# Fitting a nanobody to a lumazine-binding protein

A surface that mixes oily and acidic side chains poses a double problem: a binder must cover the nonpolar groups while leaving the charges either in water or beside suitable partners. The target here, a lumazine-binding protein from Rhodobacterales, presents such a surface. Every verdict on binding below is calculated from a predicted structure, so neither structures nor outcomes are measured.

Target sequence: MRTSDDIAIRETIDRYVEGMRTADVALLRSAFHEHANMFGDFGDELMAAPIETLFDWASAELEPGATGADHRVEIGDIEIAGGVALARVHERGFFGGNAREFLTLVRSDEGWRISSKSWATVG

Starting nanobody: QVQLQESGGGLVQPGGSLRLSCAASGFTFSRSSMNWVRQAPEKGLEWVSAIFHDGSLTYYKDSVKGRFTVSRDNAKNTLYLQMNSLKPEDAAQYYCAKGYIFFRGRIDYRGQGTQVTVSS

Predicted structure:
Amino acid sequence: MRTSDDIAIRETIDRYVEGMRTADVALLRSAFHEHANMFGDFGDELMAAPIETLFDWASAELEPGATGADHRVEIGDIEIAGGVALARVHERGFFGGNAREFLTLVRSDEGWRISSKSWATVG
Amino acid sequence: QVQLQESGGGLVQPGGSLRLSCAASGFTFSRSSMNWVRQAPEKGLEWVSAIFHDGSLTYYKDSVKGRFTVSRDNAKNTLYLQMNSLKPEDAAQYYCAKGYIFFRGRIDYRGQGTQVTVSS
Repeated sequence: MRTSDDIAIRETIDRYVEGMRTADVALLRSAFHEHANMFGDFGDELMAAPIETLFDWASAELEPGATGADHRVEIGDIEIAGGVALARVHERGFFGGNAREFLTLVRSDEGWRISSKSWATVG
Repeated sequence: QVQLQESGGGLVQPGGSLRLSCAASGFTFSRSSMNWVRQAPEKGLEWVSAIFHDGSLTYYKDSVKGRFTVSRDNAKNTLYLQMNSLKPEDAAQYYCAKGYIFFRGRIDYRGQGTQVTVSS
């Protein structure tokens, strides 16, 4: 059963996905809180950066369709506690690989926004 | 047309140093993350190092960390790899590669490579 918050959180995550697929940096930015951060597990090094690093990269380098024609996204169950939430995301065919992502979200005056994005490339 | 031309390889003794260069053209270099990858005999391509489009972030494979330094000069469209304290296991064909800093398994273009040989 989906609540209105569950639906809104899924829509926020969809904006992230669509922003990546279409190289729409404004749409991508709209999915994140201004103080959001990201952490990437590369096995031999951890990437840690404010989310602005993602937007700078997307502005500089991302082109429409670069995520791949087979890109599929599965959003798992969303755990909501008041104005905060946790979501598990699995991206298949994402730049030719697979990614497991753990997102936290917060409710703000502008709606639900991703506050932390942690990911790892998986087999 | 994306073009990447590596240079600076050669024969060194263990503990020696080399500085690799990569001249880039045919794309907006200052807007692209860049990578160094290598291939030793009977091995696949191995990621070595990456640098963000403006140089603000650099990343290294554990086995080269502290010995190798990646850098770029966006005014000259050139990528560099300073390799110090070279070991026999560093011997490989080294390639400059255009790809994605967040998606290291995806390389769109690479050059012809430059050979690094470390003789015992």

Numbering is sequential along each chain and follows no antibody scheme. At the start, Phe102 and Phe103 in the binder's third binding loop, CDR3, lie among the target's Met38, Met47, Trp57, Phe94, Phe95 and Trp119. CDR1 meets target Ala60 and Glu61, while CDR2, CDR3 and the framework all approach a target loop carrying Asp44 and Glu45. Each variant is made from, and compared with, the best design so far, called the parent.

1. H53N+Y59L, both in CDR2, is disfavored by the calculation. Binder His53 rests against target Ala60, whereas Asn53 only grazes Ala60 and Glu61. Leu59 keeps the tyrosine's contact with target Glu45 but loses Met47. Both smaller side chains seem to cover less of the surface, though their effects cannot be separated.

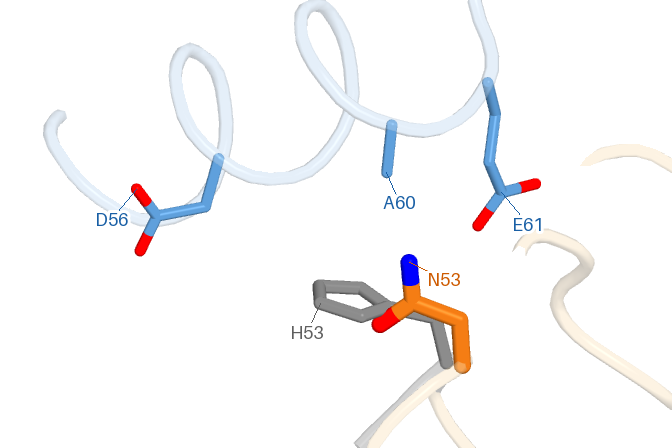
H53N beside target Asp56, Ala60 and Glu61, with the old side chain in gray, the new one in orange and target residues in blue. Only one of the repeated predictions is pictured each time, with dashes for its possible hydrogen bonds; the text counts only contacts that most of the models share.

2. F103Y, in CDR3, leaves predicted affinity about the same. The ring still lies against target Trp57, Phe94 and Phe95, and now reaches Met20 too. Binder Arg104 also gains a salt bridge to target Glu45. The added hydroxyl appears to be tolerated, but the new contacts bring no clear benefit, and the parent stays.

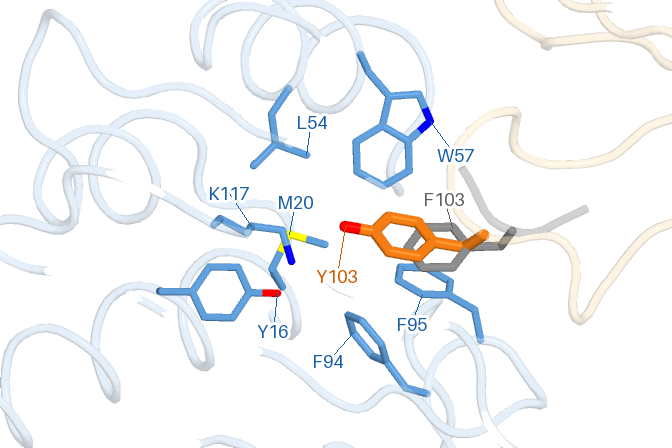
F103Y among target residues including Met20, Trp57, Phe94 and Phe95.

3. With T58Y+F103Y, predicted affinity is essentially unchanged. In CDR2, Thr58 only brushes target Glu45, and the larger Tyr58 finds no lasting partner. Binder Tyr103 behaves as before. A large ring presumably offers little unless it lies against the target, and the starting design remains the parent.

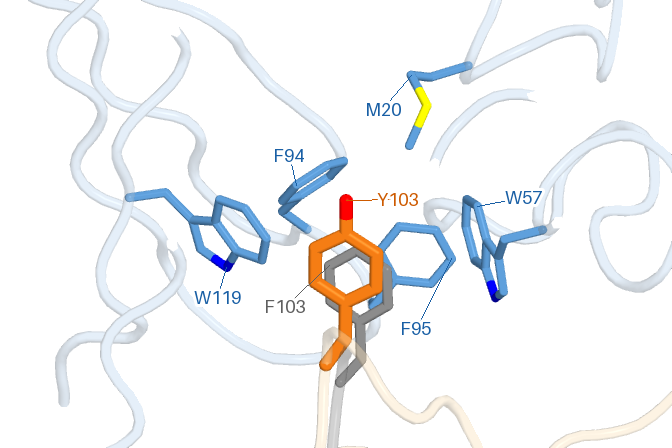
F103Y with target Met20, Trp57, Phe94, Phe95 and Trp119.

4. F52M, in CDR2, increases predicted affinity. Phe52 touches Thr53 and Trp57 on a target helix, and Met52 keeps both while adding Asp56. Methionine is nonpolar but flexible, so it may follow the helical surface better than a rigid ring does. The change is carried forward.

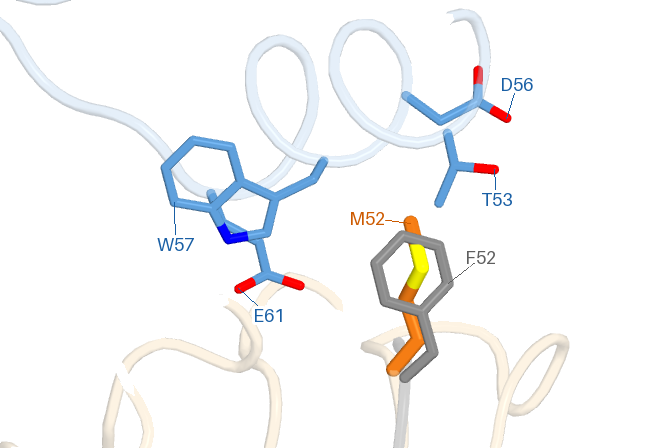
F52M beside target Thr53, Asp56, Trp57 and Glu61.

5. F103Y+G105N, both in CDR3, is favored by the calculation. Tyr103 meets the same target residues as Phe103 does in this parent: Met20, Trp57, Phe94 and Phe95. Asn105 lightly touches target Gly97 and Thr121, where glycine has no stable contact. The earlier neutrality of F103Y hints at a role for the asparagine, but the parent differs and G105N is not tested alone. Both changes enter the parent.

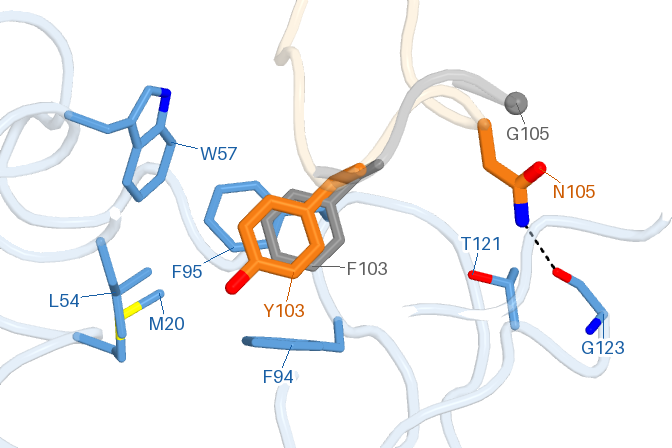
F103Y+G105N with target residues including Met20, Trp57, Phe94, Phe95 and Thr121.

6. For L57T+F102Y, predicted affinity decreases sharply. Shortening Leu57 in CDR2 removes its contact with target Thr53. In CDR3, Tyr102 retains target Met38, Met47, Thr53, Leu54 and Trp57 and adds Trp119, while binder Arg104 loses its salt bridge to target Asp44. The cost could lie in the lost contacts, in placing a hydroxyl among oily groups, or in both.

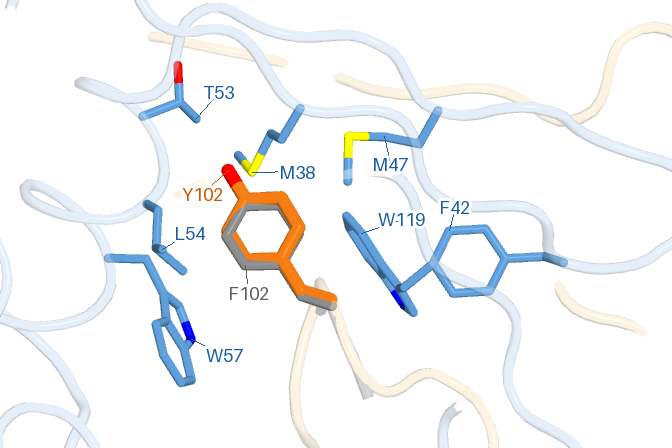
F102Y among target residues including Met38, Met47, Leu54, Trp57 and Trp119.

7. Y103L decreases predicted affinity. The binder's tyrosine spans target Met20, Trp57, Phe94 and Phe95, but leucine reaches only Phe95. The salt bridge from binder Arg104 to target Asp44 also disappears. Nonpolar character alone seems insufficient here, probably because it takes a broad ring to span this aromatic patch.

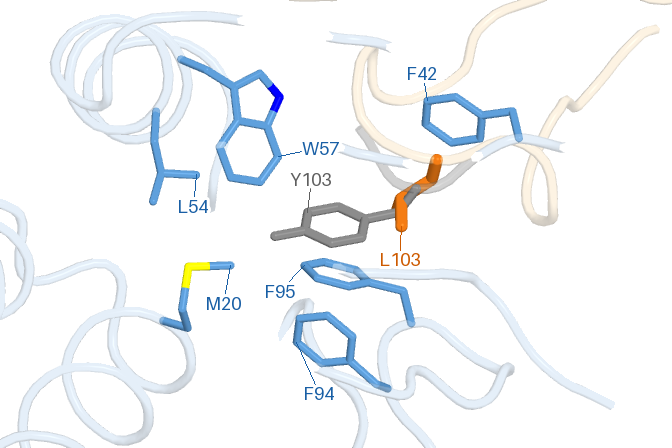
Y103L with target residues including Met20, Trp57, Phe94 and Phe95.

8. S33R, in CDR1, is strongly disfavored by the calculation. In the parent, Ser33 forms hydrogen bonds to target Glu61 through both backbone and side chain. The variant yields no reliable arrangement of the complex, so there are no new contacts to interpret. Arginine complements glutamate in charge, but may be too large for the space that serine occupies.

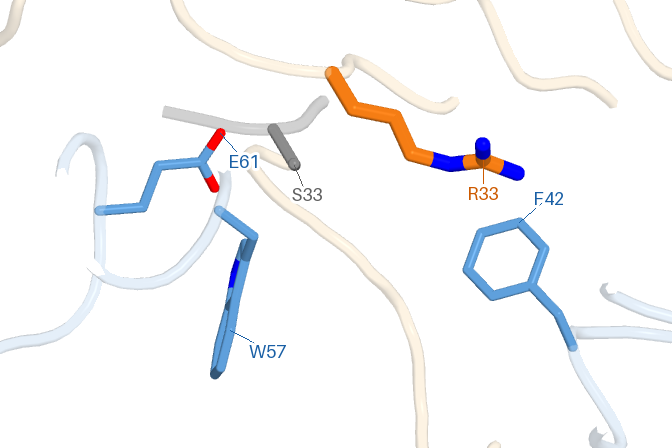
S33R with target Phe42, Trp57 and Glu61.

9. F102Y alone greatly decreases predicted affinity. The ring keeps its target neighbors and even gains a hydrogen bond to Thr53. Elsewhere, binder Met52 loses target Asp56, and binder Arg104 loses its salt bridge to Asp44. The new bond may fail to repay the cost of taking a hydroxyl out of water, or the hydroxyl may shift the fit. This change could by itself account for variant 6.

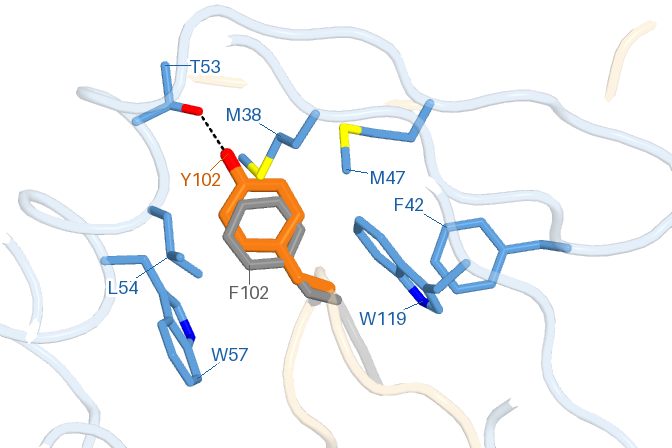
F102Y with target residues including Met38, Met47, Thr53, Leu54 and Trp57.

10. Y59R, in CDR2, brings a large increase in predicted affinity. Arg59 preserves the tyrosine's contacts with target Glu45 and Met47, adds Phe42 and forms a salt bridge with Glu45. Binder Lys61 also comes to rest against target Asp44. Arginine plausibly suits this boundary because its long stem can lie along nonpolar groups while its charged tip pairs with the acid. This variant becomes the parent.

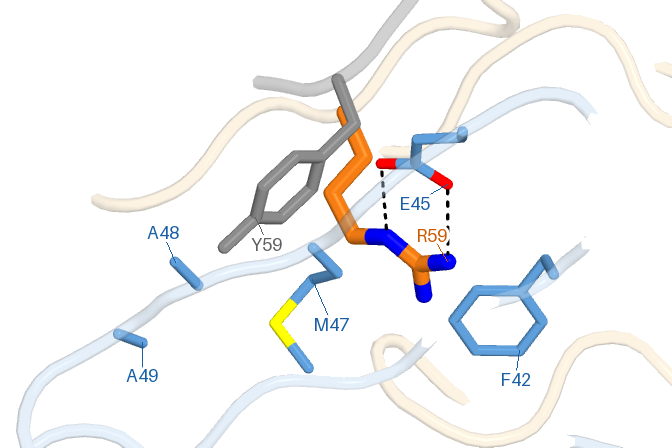
Y59R beside target residues including Phe42, Glu45 and Met47.

11. With F102V, predicted affinity decreases steeply. Valine still touches target Met47 and Trp57 but gives up Met38, Thr53 and Leu54, probably leaving the pocket partly empty. Taken with F102Y, this suggests that binder position 102 needs both bulk and a nonpolar tip.

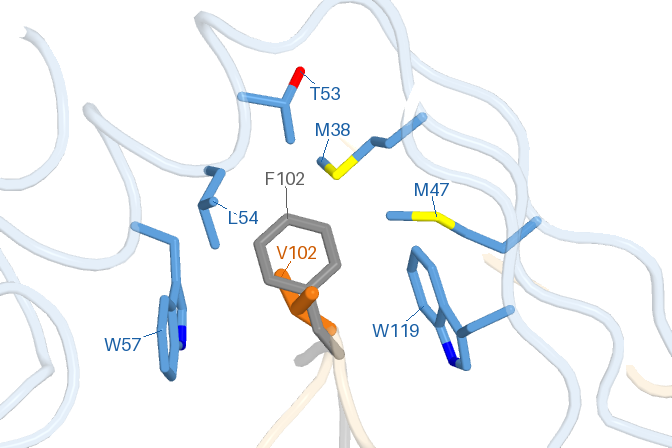
F102V among target Met38, Met47, Thr53, Leu54, Trp57 and Trp119.

12. Y100K+Y103T, both in CDR3, is heavily disfavored by the calculation. Lys100 maintains the contact with target Phe95, whereas Thr103 keeps Phe95 but loses Met20, Trp57 and Phe94. Framework contacts with target Asp44 and Glu45 are lost too. The pattern at position 103 recalls Y103L, although the lysine may share responsibility.

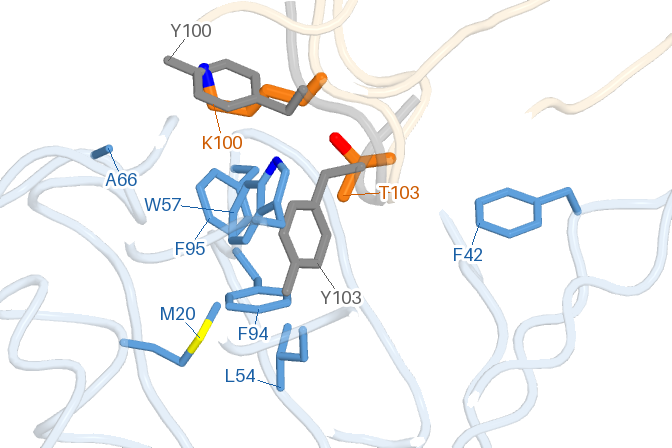
Y100K+Y103T with target residues including Met20, Trp57, Ala66, Phe94 and Phe95.

13. R59Y+N105G restores two starting residues, and predicted affinity decreases greatly. Binder Tyr59 lacks the salt bridge to target Glu45 and the contact with Phe42, while Gly105 gives up the asparagine's contact with target Gly97. Binder Lys61 and Asp62 also lose interactions with target Asp44. The result agrees with variant 10 but leaves the share of Asn105 unresolved.

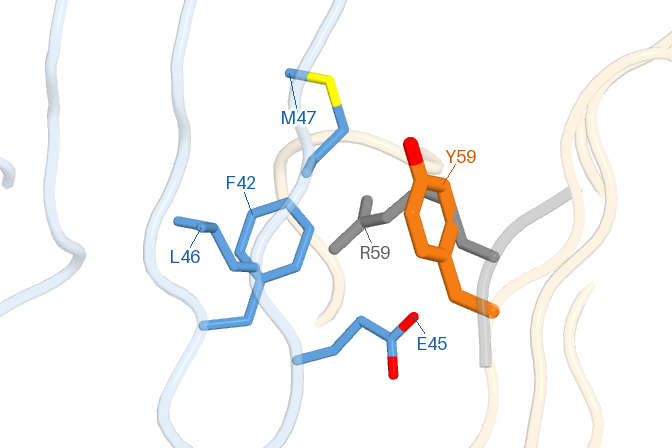
R59Y beside target Phe42, Glu45, Leu46 and Met47.

14. R106D, in CDR3, is disfavored by the calculation. Arg106 donates a hydrogen bond to the backbone of target Ala66 and leans on Phe95. Aspartate, which is shorter and cannot donate that bond, makes no persistent contact. Binder Tyr100 picks up target Trp57, Glu61 and Ala66, but these gains apparently do not compensate.

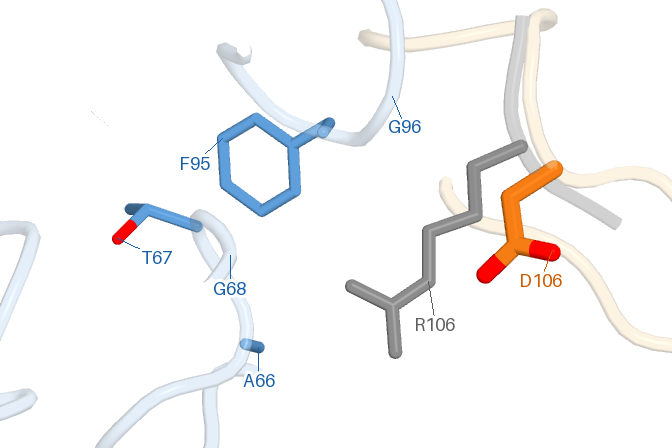
R106D beside target Ala66, Thr67, Gly68, Phe95 and Gly96.

15. M52F+R59Y returns CDR2 to its starting sequence, with a large decrease in predicted affinity. Binder Phe52 touches target Trp57 but misses Thr53 and Asp56, and Tyr59 again forfeits target Phe42 and the Glu45 salt bridge. The outcome fits the separate gains from F52M and Y59R.

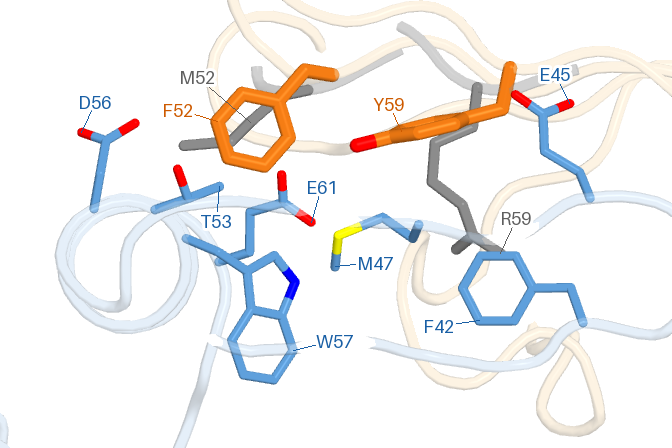
M52F+R59Y with target residues including Phe42, Glu45, Thr53, Asp56 and Trp57.

16. I101F+Y103V, in CDR3, is strongly disfavored by the calculation. Ile101 sits against target Trp57, whereas Phe101 only skims Trp57 and Glu61. Of the tyrosine's target partners, Val103 retains just Phe95. A ring at position 101 does not appear to replace the one removed from 103, though either change may carry a cost.

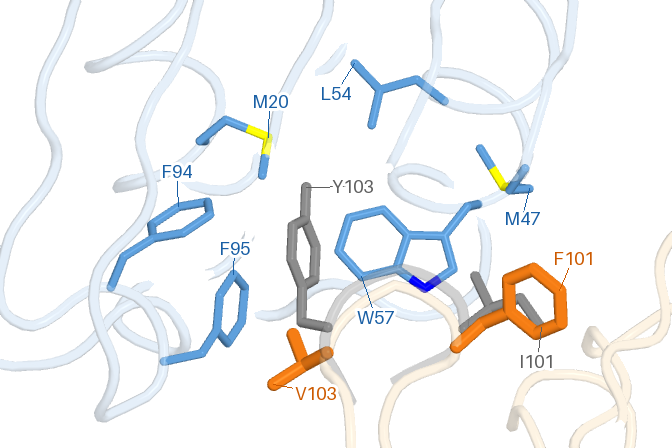
I101F+Y103V with target residues including Met20, Trp57, Phe94 and Phe95.

17. I101M+R104V, also in CDR3, sharply decreases predicted affinity. Met101 trades the isoleucine's firm contact with target Trp57 for glancing ones with Trp57 and Phe42. Val104 loses the arginine's salt bridges to target Asp44 and Glu45 and scarcely reaches Phe42. Binder Arg106 also lets go of target Ala66 and Phe95. Lost charge pairing is a likely contributor, but neither change is isolated.

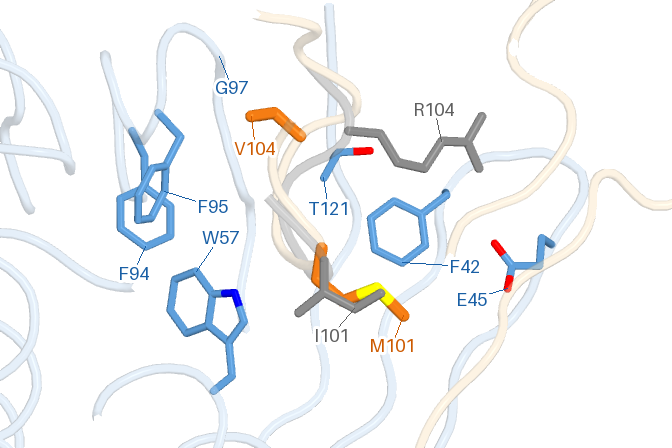
I101M+R104V with target residues including Phe42, Glu45, Trp57 and Phe95.

The best design overall is variant 10, which carries F52M+Y59R+F103Y+G105N. Its predicted affinity is far above that of the starting nanobody, and its interface is modelled with confidence.

Final sequence: QVQLQESGGGLVQPGGSLRLSCAASGFTFSRSSMNWVRQAPEKGLEWVSAIMHDGSLTRYKDSVKGRFTVSRDNAKNTLYLQMNSLKPEDAAQYYCAKGYIFYRNRIDYRGQGTQVTVSS

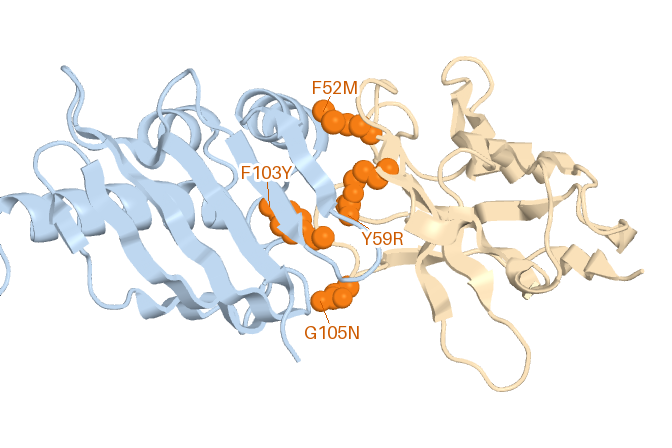
The final complex, with the target in pale blue, the binder in pale orange and the side chains that differ from the start as orange spheres.

Against this target, the predictions favor an aromatic center in CDR3. Binder position 102 is best served by phenylalanine, which fits among target Met38, Met47, Thr53, Leu54 and Trp57. Position 103 accepts tyrosine or phenylalanine against target Met20, Trp57, Phe94 and Phe95.

Around this center, they favor positive charge facing target Asp44 and Glu45. The evidence is clearest for binder Arg59, with Lys61 and Arg104 supplying further modelled salt bridges. They also favor the binder's flexible Met52 along the target helix, its small Ser33 beside target Glu61, and its Arg106 reaching the backbone of target Ala66. Binder Leu57, Ile101 and Asn105 make contacts too, but their individual worth is unsettled.

The changes to avoid, by these predictions, are a hydroxyl or a small side chain at binder position 102, loss of the ring at 103, a bulky arginine at 33, an acid at 106, and removal of the positive charges that face the target's acidic loop.